The target is the protein component of bacterial ribonuclease P.

Target sequence: MSEALKKTSRLLEKADYEHVFKKGLRHHGKYFLVIVCPNELETARVGVVVSRKVSPRAVVRNQIKRQIRESFRRKKNLLKGLDFVVVAKNAAAGIDRLTLRSSLESYWRKNSDNVY

Starting antibody Fv, with heavy (HC) and light (LC) chains each numbered sequentially: VH: EVQLQESGPSLVKPSQTLSLTCSVTGDSVEDDDHSWIRKFPGNKLEYMGYITADGEAVYHPSLKSRISITRDTSKNQHYLQLSSVTTEDTATYYCANDPRMYWGEGTLVTVSA VL: DIVLTQSPATLSVTPGDSVSLSCRASQSIDMMLHWYQQKSHESPRLLIKYARIRRSGIPSRFSGSGSGTDFTLSINSVETEDFGMYFCQQVLKEIRTFGGGTKLEIK

Computed backbone of the complex, before any changes:
């Protein structure tokens, strides 16, 4: 089954990124800065930032972006009402895929707002 | 399954340094931001500061000259040091993690001559 | 610093009553506000995050509303275990601040 992340679950507009950067709550991890901001939607959305300072190689940056989006997609139904921006840190480039995914899934679980 | 536990002396004399330890189980201090919060007599809460998952500390401006928050990742612990204490620093001290905001049980520290 | 003003300071009620607790911020914090409960001799417990999102495990009688500067925690049909202190916390700034609290006590 394809689990590709739909456009409705992505931050697409510059203004949405700027709002999260300006108003969001920052959580620093070893590999990622995760910024969370409530939205007024029925969905969760994610924006992804992987700069050339993390890696000059586009294939590496795209692999990191894919890991962020794939992990978010699997948890997004538990994150409704929240916008996220995930900023990769330099350390993310040198780390195996399983460790990156585990780190990201920990953040999603910690931000879950499932109502009891 | 995350548990946080404060430890340290319950009595400290004025002008000394208050030193507290937060021990974390069920999670890694490298995975979250970790904060120190205190509750004064009269139920006023003060967010003292935090240390990020990558080891950078941020402090309340009123405490910046005398507070230090550090960690030891091999022990899965983080620490509060507050120098030059006065009786006004008497409070219950809590450690907490972020974003899930689990709090430790708190430890009462009395500053008295 | 962002100042949070909670009112009333004390709210005396009978179990079964519905109540509202107010938190007002000195400047707009959008929805960046958390609500905590603290019972005597216990650590604070997060009830509501981001003004209106109930944390997993919190009873549905608790709800939050508001945005900007005016926020409300509502408890529909207070139960005996609900008595204690309630604090709001702004989470917009890196150094968070708390309100002065509202004591919910039995009439």
């Amino acid at each position: 089954m394809s689990e590709a992340l739909k456009k409705t679950s992505r931050l697409l507009e510059k203004a949405d990124y700027e709002h999260v950067f300006k108003k969001g709550l920052r959580h620093h991890g070893k590999y990622f800065l995760v910024i969370v901001c409530p939205n007024e939607l029925e969905t969760a959305r994610v924006g992804v930032v992987v700069s050339r300072k993390v890696s000059p190689r586009a294939v590496v940056r795209n692999q990191i972006k894919r890991q962020i989006r794939e992990s978010f997609r699997r948890k997004k139904n538990l994150l409704k009402g929240l916008d996220f921006v995930v900023v990769a840190k330099n350390a993310a480039a040198g780390i195996d895929r399983l460790t990156l995914r585990s780190s990201l899934e920990s953040y999603w679980r910690k931000n879950s707002d499932n109502v009891y | 399954e995350v548990q946080l536990q404060e430890s340290g002396p319950s009595l400290v004399k004025p002008s000394q340094t208050l030193s507290l330890t937060c021990s974390v189980t069920g999670d890694s201090v490298e995975d979250d931001d970790h904060s120190w919060i205190r509750k004064f007599p009269g139920n006023k809460l003060e967010y003292m500061g935090y240390i990020t998952a990558d080891g950078e500390a941020v402090y309340h401006p009123s405490l910046k000259s005398r507070i230090s928050i550090t960690r030891d990742t091999s022990k899965n612990q983080h620490y509060l040091q507050l120098s030059s204490v006065t009786t006004e620093d008497t409070a219950t001290y809590y450690c907490a993690n972020d974003p899930r905001m689990y709090w430790g049980e708190g430890t009462l520290v009395t500053v008295s001559a | 610093d962002i100042v949070l003003t909670q009112s009333p300071a004390t709210l005396s009620v009978t179990p079964g009553d519905s109540v509202s607790l107010s938190c007002r911020a000195s400047q707009s914090i959008d929805m960046m506000l958390h609500w905590y409960q603290q019972k005597s001799h216990e650590s604070p417990r997060l009830l509501i995050k981001y003004a209106r999102i109930r944390r997993s495990g919190i009873p549905s009688r608790f709800s939050g509303s508001g945005s900007g500067t005016d926020f409300t925690l509502s408890i529909n049909s207070v139960e005996t275990e609900d008595f204690g202190m309630y604090f709001c916390q702004q989470v917009l700034k890196e150094i968070r601040t708390f309100g002065g609290g509202t004591k919910l006590e039995i009439k």

All structures and effects described here come from a prediction model, not from measurement, and real binding may differ.

Say we engineer LC M32V into the binder. Does the model predict a gain, a loss or no real change in binding? A loss. LC Met32, in CDR-L1, lies against the target's Gly24, Leu25 and Pro38, and with valine the model cannot place the antibody reliably. A short, branched side chain probably fails to reach across this largely nonpolar patch as methionine does. The starting design remains the parent sequence, the best so far, on which the next step builds.

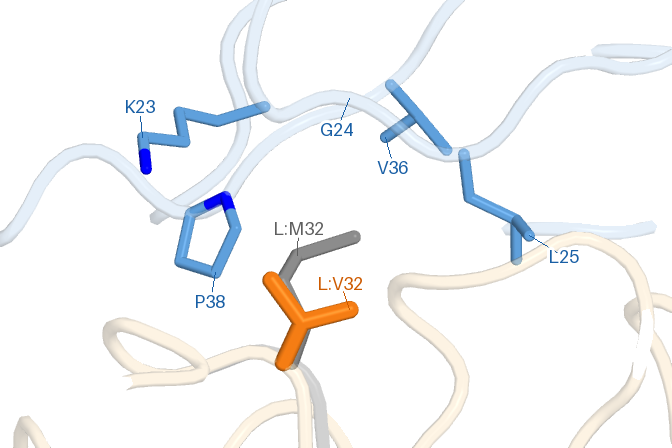
LC M32V near the target's Gly24, Leu25 and Pro38, with the old side chain gray, the new one orange and target residues blue. Here and below, any dashes link polar atoms that lie close in one sampled model; a bond that most other predictions lack is treated as absent in the text.

Could you tell me whether HC D32L improves predicted affinity for the target? No, it holds about steady. HC Asp32, in CDR-H1, forms a salt bridge with Lys110 on a target helix. Leucine still touches that lysine but cannot pair with its charge. Elsewhere, contacts form with the target's Asp113 and Tyr116 and are lost at Lys23 and Gly24, so the changes may offset one another. The parent sequence keeps aspartate.

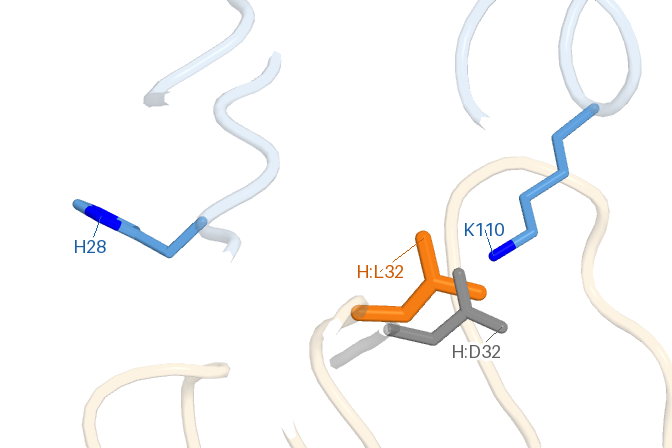
HC D32L beside the target's His28 and Lys110.

Comment on whether LC R52L with LC R96L favours or disfavours binding. The pair is predicted to disfavour it. LC Arg52, in CDR-L2, hydrogen bonds to the backbone of the target's Asn39, while LC Arg96, in CDR-L3, only grazes Leu25. The double mutant yields no dependable complex. Leucine's inability to make that hydrogen bond is a plausible cause, but the mutations cannot be judged separately. Both arginines stay.

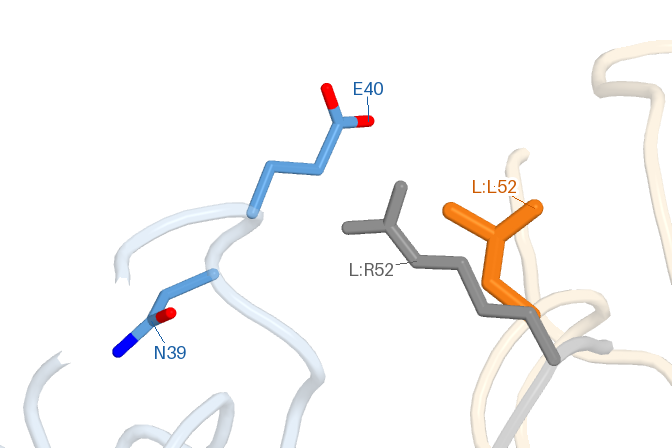
LC R52L beside the target's Asn39 and Glu40.

Predict the direction in which LC I53F shifts affinity. Upward; computed affinity rises. LC Ile53, in CDR-L2, touches only the target's Leu82, whereas phenylalanine also reaches Gly81, Asn114 and Tyr116. Nearby, LC Arg54 and LC Ser56 gain backbone-to-backbone hydrogen bonds with the target's Val115 and Asp113, although HC Pro99 loses touch with Asn111. The broad ring appears to help gather the target's C-terminal tail against this loop. LC Phe53 joins the parent sequence.

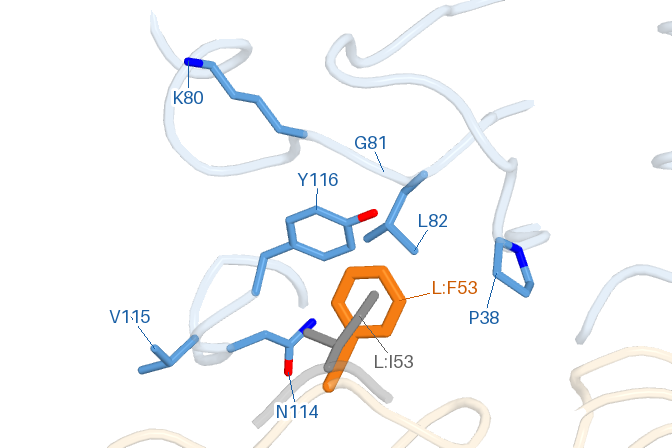
LC I53F among the target's Gly81, Leu82, Asn114 and Tyr116.

Say we introduce HC P99S and LC D30Y together. Gain, loss or no real change in modelled binding? A gain. In CDR-H3, HC Pro99 rests on the target's His27 and Lys110, while serine only skims His27. In CDR-L1, LC Asp30 forms a salt bridge with the target's Lys23. Tyrosine gives up that charge pairing but lies against His19, Lys23, Cys37 and Pro38, and hydrogen bonds to the Pro38 backbone. This wider footprint is the likelier source of the gain, though the step does not separate the mutations. Both are carried forward.

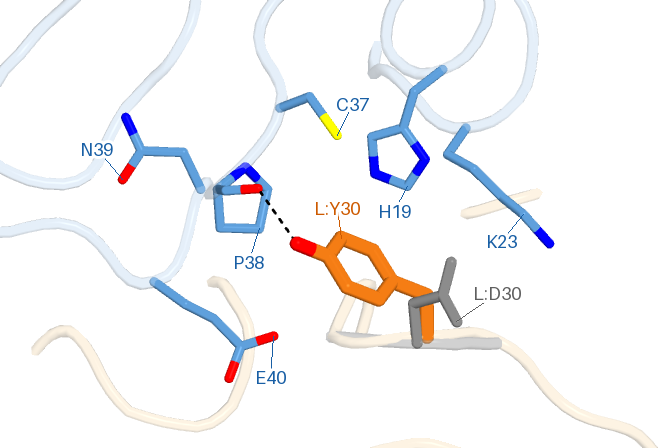
LC D30Y among the target's His19, Lys23, Cys37 and Pro38.

Would you tell me whether HC D98N with LC K49Y improves affinity? No, predicted affinity drops. HC Asp98, in CDR-H3, makes only glancing contact with the target's Arg26 and His27, and asparagine merely brushes His27. The framework residue LC Lys49 hydrogen bonds to the backbone of the target's Lys110, whereas tyrosine just grazes Asp113. HC Arg100 picks up a bond to that same backbone, so the contacts explain the drop only in part. Neither mutation is kept.

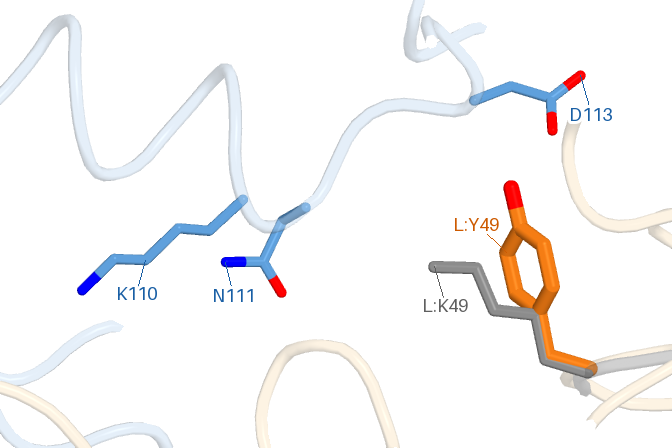
LC K49Y near the target's Lys110, Asn111 and Asp113.

Does LC Y30G combined with LC R96Q favour or disfavour binding? In the model, it strongly disfavours it. Glycine has no side chain to replace the contacts of LC Tyr30 with the target's His19, Lys23, Cys37 and Pro38. Glutamine at LC 96 skims Leu25 much as arginine does. Other contacts rearrange, with LC Phe53 leaving the target's Pro38. The missing ring is the main suspect, although this pair alone cannot establish that. The parent sequence stands.

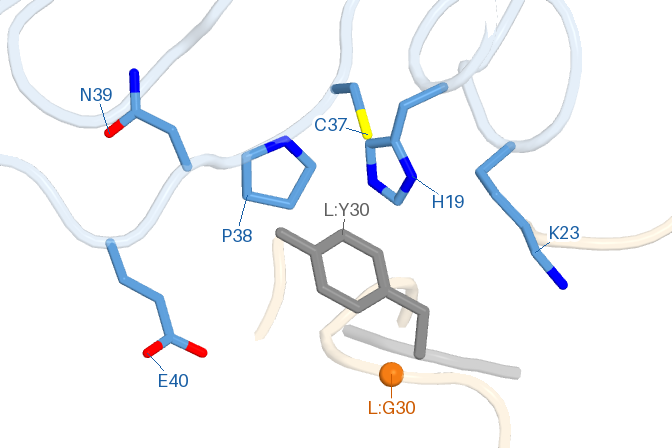
LC Y30G with the target's His19, Lys23, Cys37 and Pro38.

Predict which way HC A53T with LC Y30W moves affinity. Sharply downward, according to the model. HC Ala53, in CDR-H2, sits against the target's His28 and Gly29, and LC Tyr30 occupies the site between Lys23 and Pro38. With both replaced, no trustworthy binding arrangement emerges. Threonine's branch might crowd the target, or tryptophan, bulkier than tyrosine and lacking its hydroxyl, might fit poorly. Either could be responsible, and both are discarded.

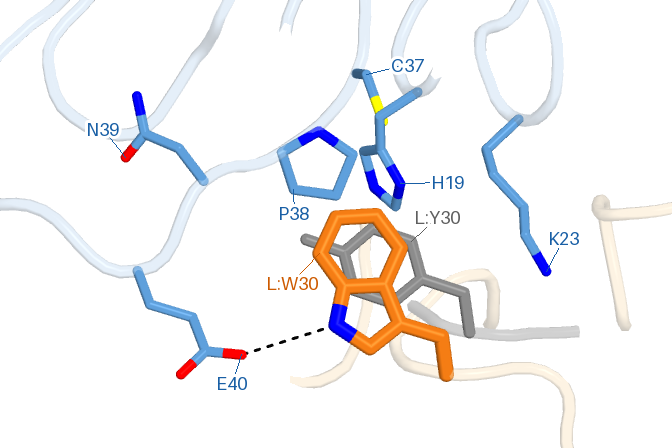
LC Y30W near the target's His19, Lys23, Cys37 and Pro38.

Suppose we build in LC F53W and LC R96N. Should we expect a gain, a loss or no real change in binding? A large predicted loss. In the current parent sequence, LC Phe53 touches the target's Pro38, Gly81 and Leu82. Tryptophan keeps Pro38 and Gly81 and reaches Asn114 and Tyr116, but leaves Leu82. Asparagine at LC 96 loses arginine's faint contact with Leu25. These shifts do not clearly explain so large a fall, and LC Arg96 could matter to the antibody's own structure. Neither mutation is adopted.

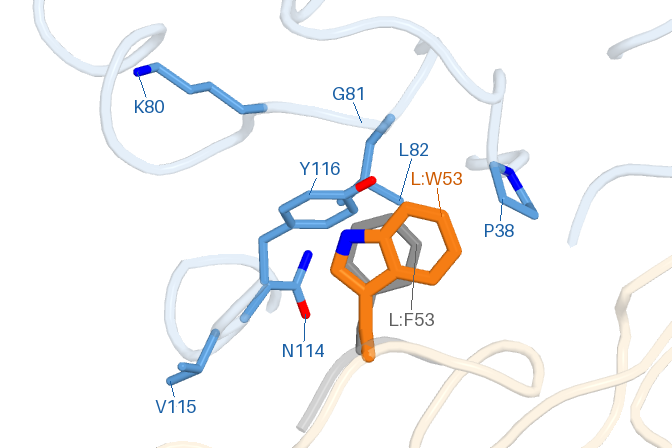
LC F53W among the target's Pro38, Gly81, Leu82 and Tyr116.

Can you tell me whether LC R55Y improves affinity? No, computed affinity is about the same. LC Arg55, in CDR-L2, has no persistent contact with the target here. Tyrosine settles against the target's Asp113, and HC Arg100 gains a salt bridge to that residue. Added contacts on this probably mobile tail seem to bring little by themselves. The parent sequence retains arginine.

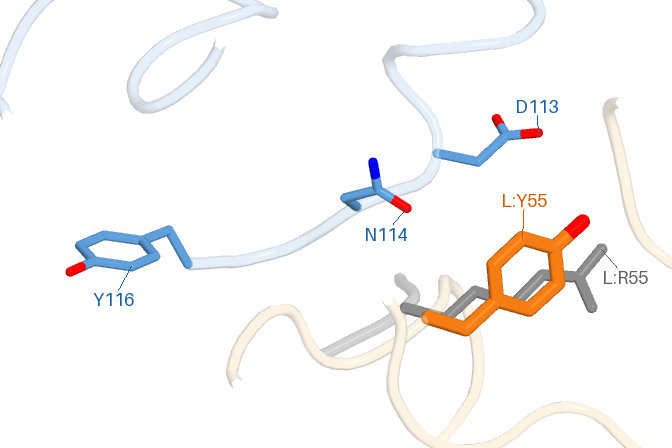
LC R55Y near the target's Asp113, Asn114 and Tyr116.

Comment on whether LC Y30Q favours or disfavours binding. It is predicted to disfavour it heavily. Where LC Tyr30 spans the target's His19, Lys23, Cys37 and Pro38, glutamine leaves the model unable to settle on a complex. Glutamine can form hydrogen bonds but has no flat ring, which suggests that a polar tip is not enough here. Tyrosine stays.

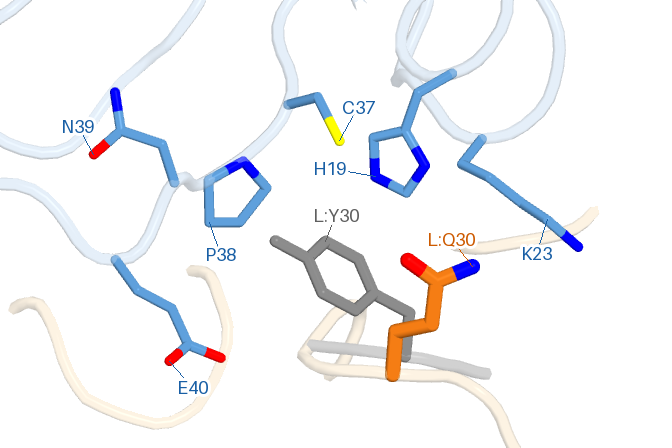
LC Y30Q near the target's His19, Lys23, Cys37 and Pro38.

In which direction does LC Y30G alone shift affinity? Downward; predicted affinity falls steeply. Glycine keeps none of tyrosine's contacts, and LC Phe53 also comes away from the target's Pro38 and Leu82. HC Arg100 ends up near the like-charged target residue Arg109. LC Tyr30 thus appears to steady the interface beyond its own site, and its removal suffices for a fall like the one seen alongside LC R96Q. The parent sequence is unchanged.

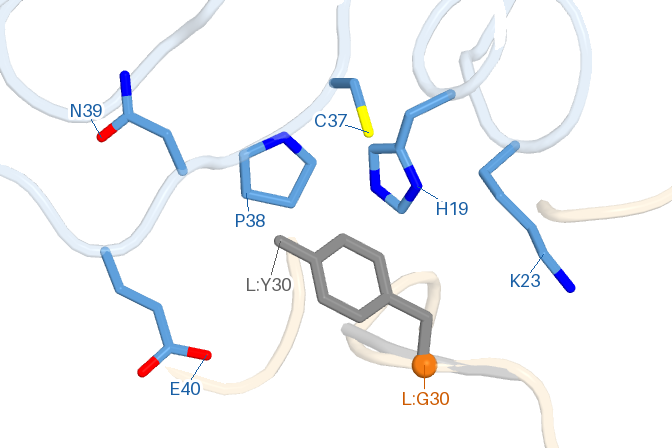
LC Y30G beside the target's His19, Lys23, Cys37 and Pro38.

Say we engineer in HC M101Q. Gain, loss or no real change in binding? No real change is predicted. HC Met101, in CDR-H3, leans on the target's Lys110, while the more polar glutamine finds no lasting partner. That contact evidently contributes little, but nothing is gained by giving it up, and methionine remains.

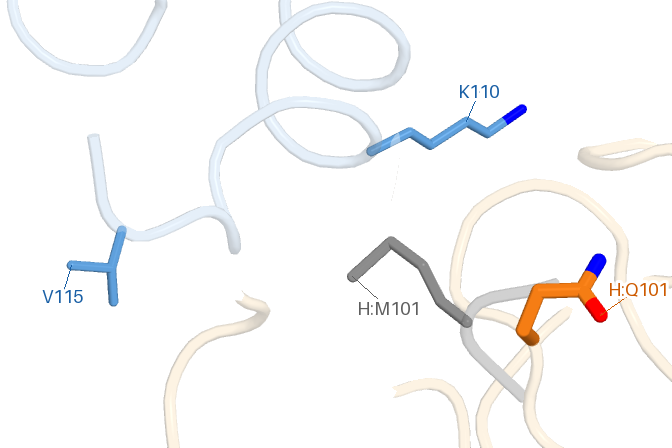
HC M101Q near the target's Lys110 and Val115.

Could you say whether HC E30Q with LC L92I improves affinity? No, modelled affinity is roughly level. At HC 30, in CDR-H1, glutamate and glutamine both only brush the target's Gly29 and Lys30. At LC 92, in CDR-L3, leucine and isoleucine both rest against the target's Lys23. These conservative swaps preserve the local contacts, and a new salt bridge from HC Arg100 to the target's Asp113 brings no evident benefit. Neither is carried forward.

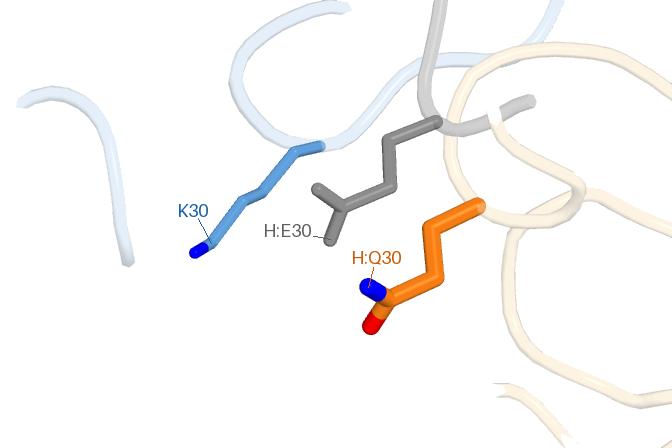
HC E30Q beside the target's Lys30.

Comment on whether HC D98Y with LC M31K favours or disfavours binding. The pair is expected to favour it. HC Asp98 hardly reaches the target's Arg26 and His27, whereas tyrosine lies against Leu25 and His27 on that strand. In CDR-L1, lysine at LC 31 keeps methionine's contact with the target's Pro38, though LC Phe53 loses its own. A ring covering more of the strand is a reasonable explanation, but the lysine may contribute too. Both enter the parent sequence.

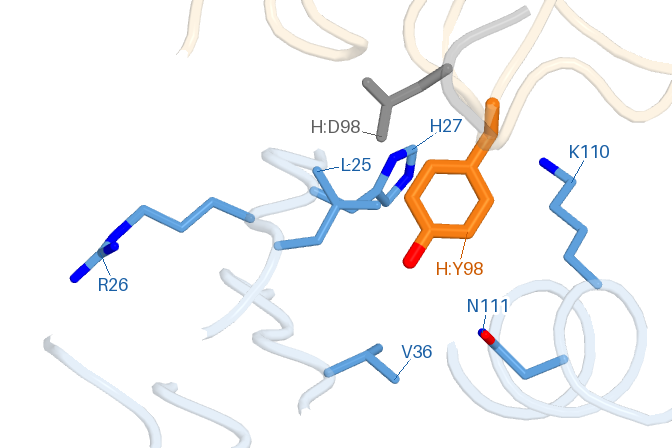
HC D98Y near the target's Leu25, Arg26 and His27.

Predict how LC Y30L with LC S56D shifts affinity. Computed affinity goes far down. Of tyrosine's target partners, leucine retains only Lys23. In CDR-L2, aspartate at LC 56 preserves serine's backbone hydrogen bond with the target's Asp113, while its other contact moves from Asp113 to Asn114. Further off, HC Tyr98 leaves the target's His27, LC Tyr50 leaves Val36, and LC Arg52 loses its bond to Asn39. The larger local loss is at LC 30, though either mutation could matter. Neither is kept.

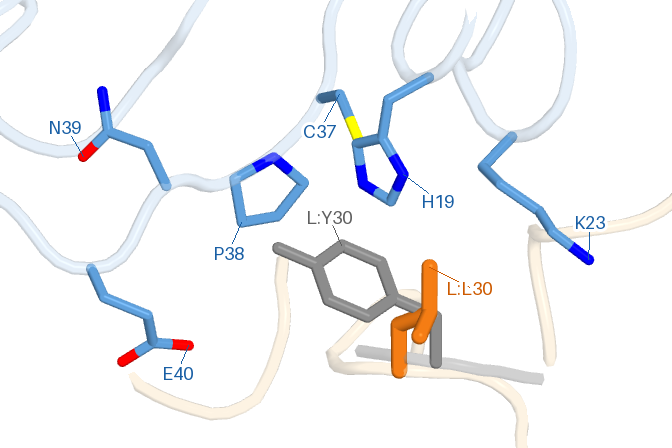
LC Y30L with the target's His19, Lys23, Cys37 and Pro38.

Say we make LC Y30L by itself. Gain, loss or no real change in binding? A large loss is predicted. Leucine again touches only the target's Lys23, giving up His19, Cys37, Pro38 and the backbone hydrogen bond. HC Asp32 also loses close contact with the target's Lys110, and HC Tyr98 with His27. A steep fall therefore does not require LC S56D, and hydrophobicity without tyrosine's reach and hydroxyl seems insufficient. The parent sequence keeps LC Tyr30.

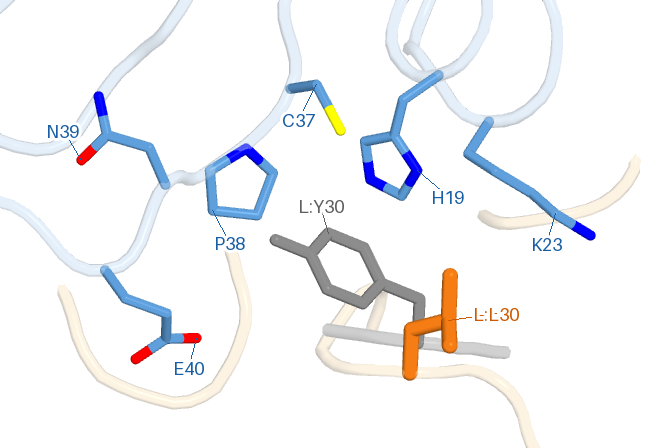
LC Y30L beside the target's His19, Lys23, Cys37 and Pro38.

The best design overall carries HC D98Y and P99S with LC D30Y, M31K and I53F. It is predicted to bind far better than the starting antibody, and its interface is modelled with confidence.

Final sequence: VH: EVQLQESGPSLVKPSQTLSLTCSVTGDSVEDDDHSWIRKFPGNKLEYMGYITADGEAVYHPSLKSRISITRDTSKNQHYLQLSSVTTEDTATYYCANYSRMYWGEGTLVTVSA VL: DIVLTQSPATLSVTPGDSVSLSCRASQSIYKMLHWYQQKSHESPRLLIKYARFRRSGIPSRFSGSGSGTDFTLSINSVETEDFGMYFCQQVLKEIRTFGGGTKLEIK

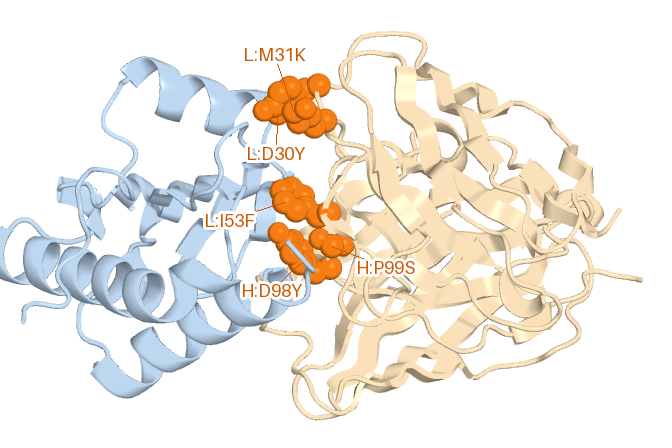
The whole final complex, with the target pale blue, the binder pale orange and side chains that differ from the start as orange spheres.

For this target, the predictions favour well-fitted aromatic side chains. The clearest case is tyrosine at LC 30, lying across the target's His19, Lys23, Cys37 and Pro38 and hydrogen bonding to the Pro38 backbone. Phenylalanine is favoured over isoleucine at LC 53, where it links the target's Gly81 and Leu82 to the C-terminal tail. Tyrosine at HC 98 covers the target's Leu25 and His27, though its benefit is seen only together with LC M31K. Between these sites, LC Met32 and LC Tyr50 supply nonpolar contact with the target's Leu25 and Pro38.

Polar contacts complete the modelled interface. HC Asp27 and HC Asp32 pair with the target's Lys110, although the latter salt bridge appears dispensable, and HC Asp54 pairs with Lys89. LC Lys49 and LC Arg55 meet the target's Asp113. Backbone hydrogen bonds join HC Ala53 to the target's His28 and CDR-L2 to its tail.

The predictions argue against glycine, glutamine or leucine at LC 30 and valine at LC 32. They also advise caution with tryptophan at LC 30 or LC 53, and with replacing HC Ala53, LC Lys49, LC Arg52 or LC Arg96, although those setbacks all come from paired mutations. The swaps tried at HC 30, HC 101, LC 55 and LC 92 leave predicted binding about where it is.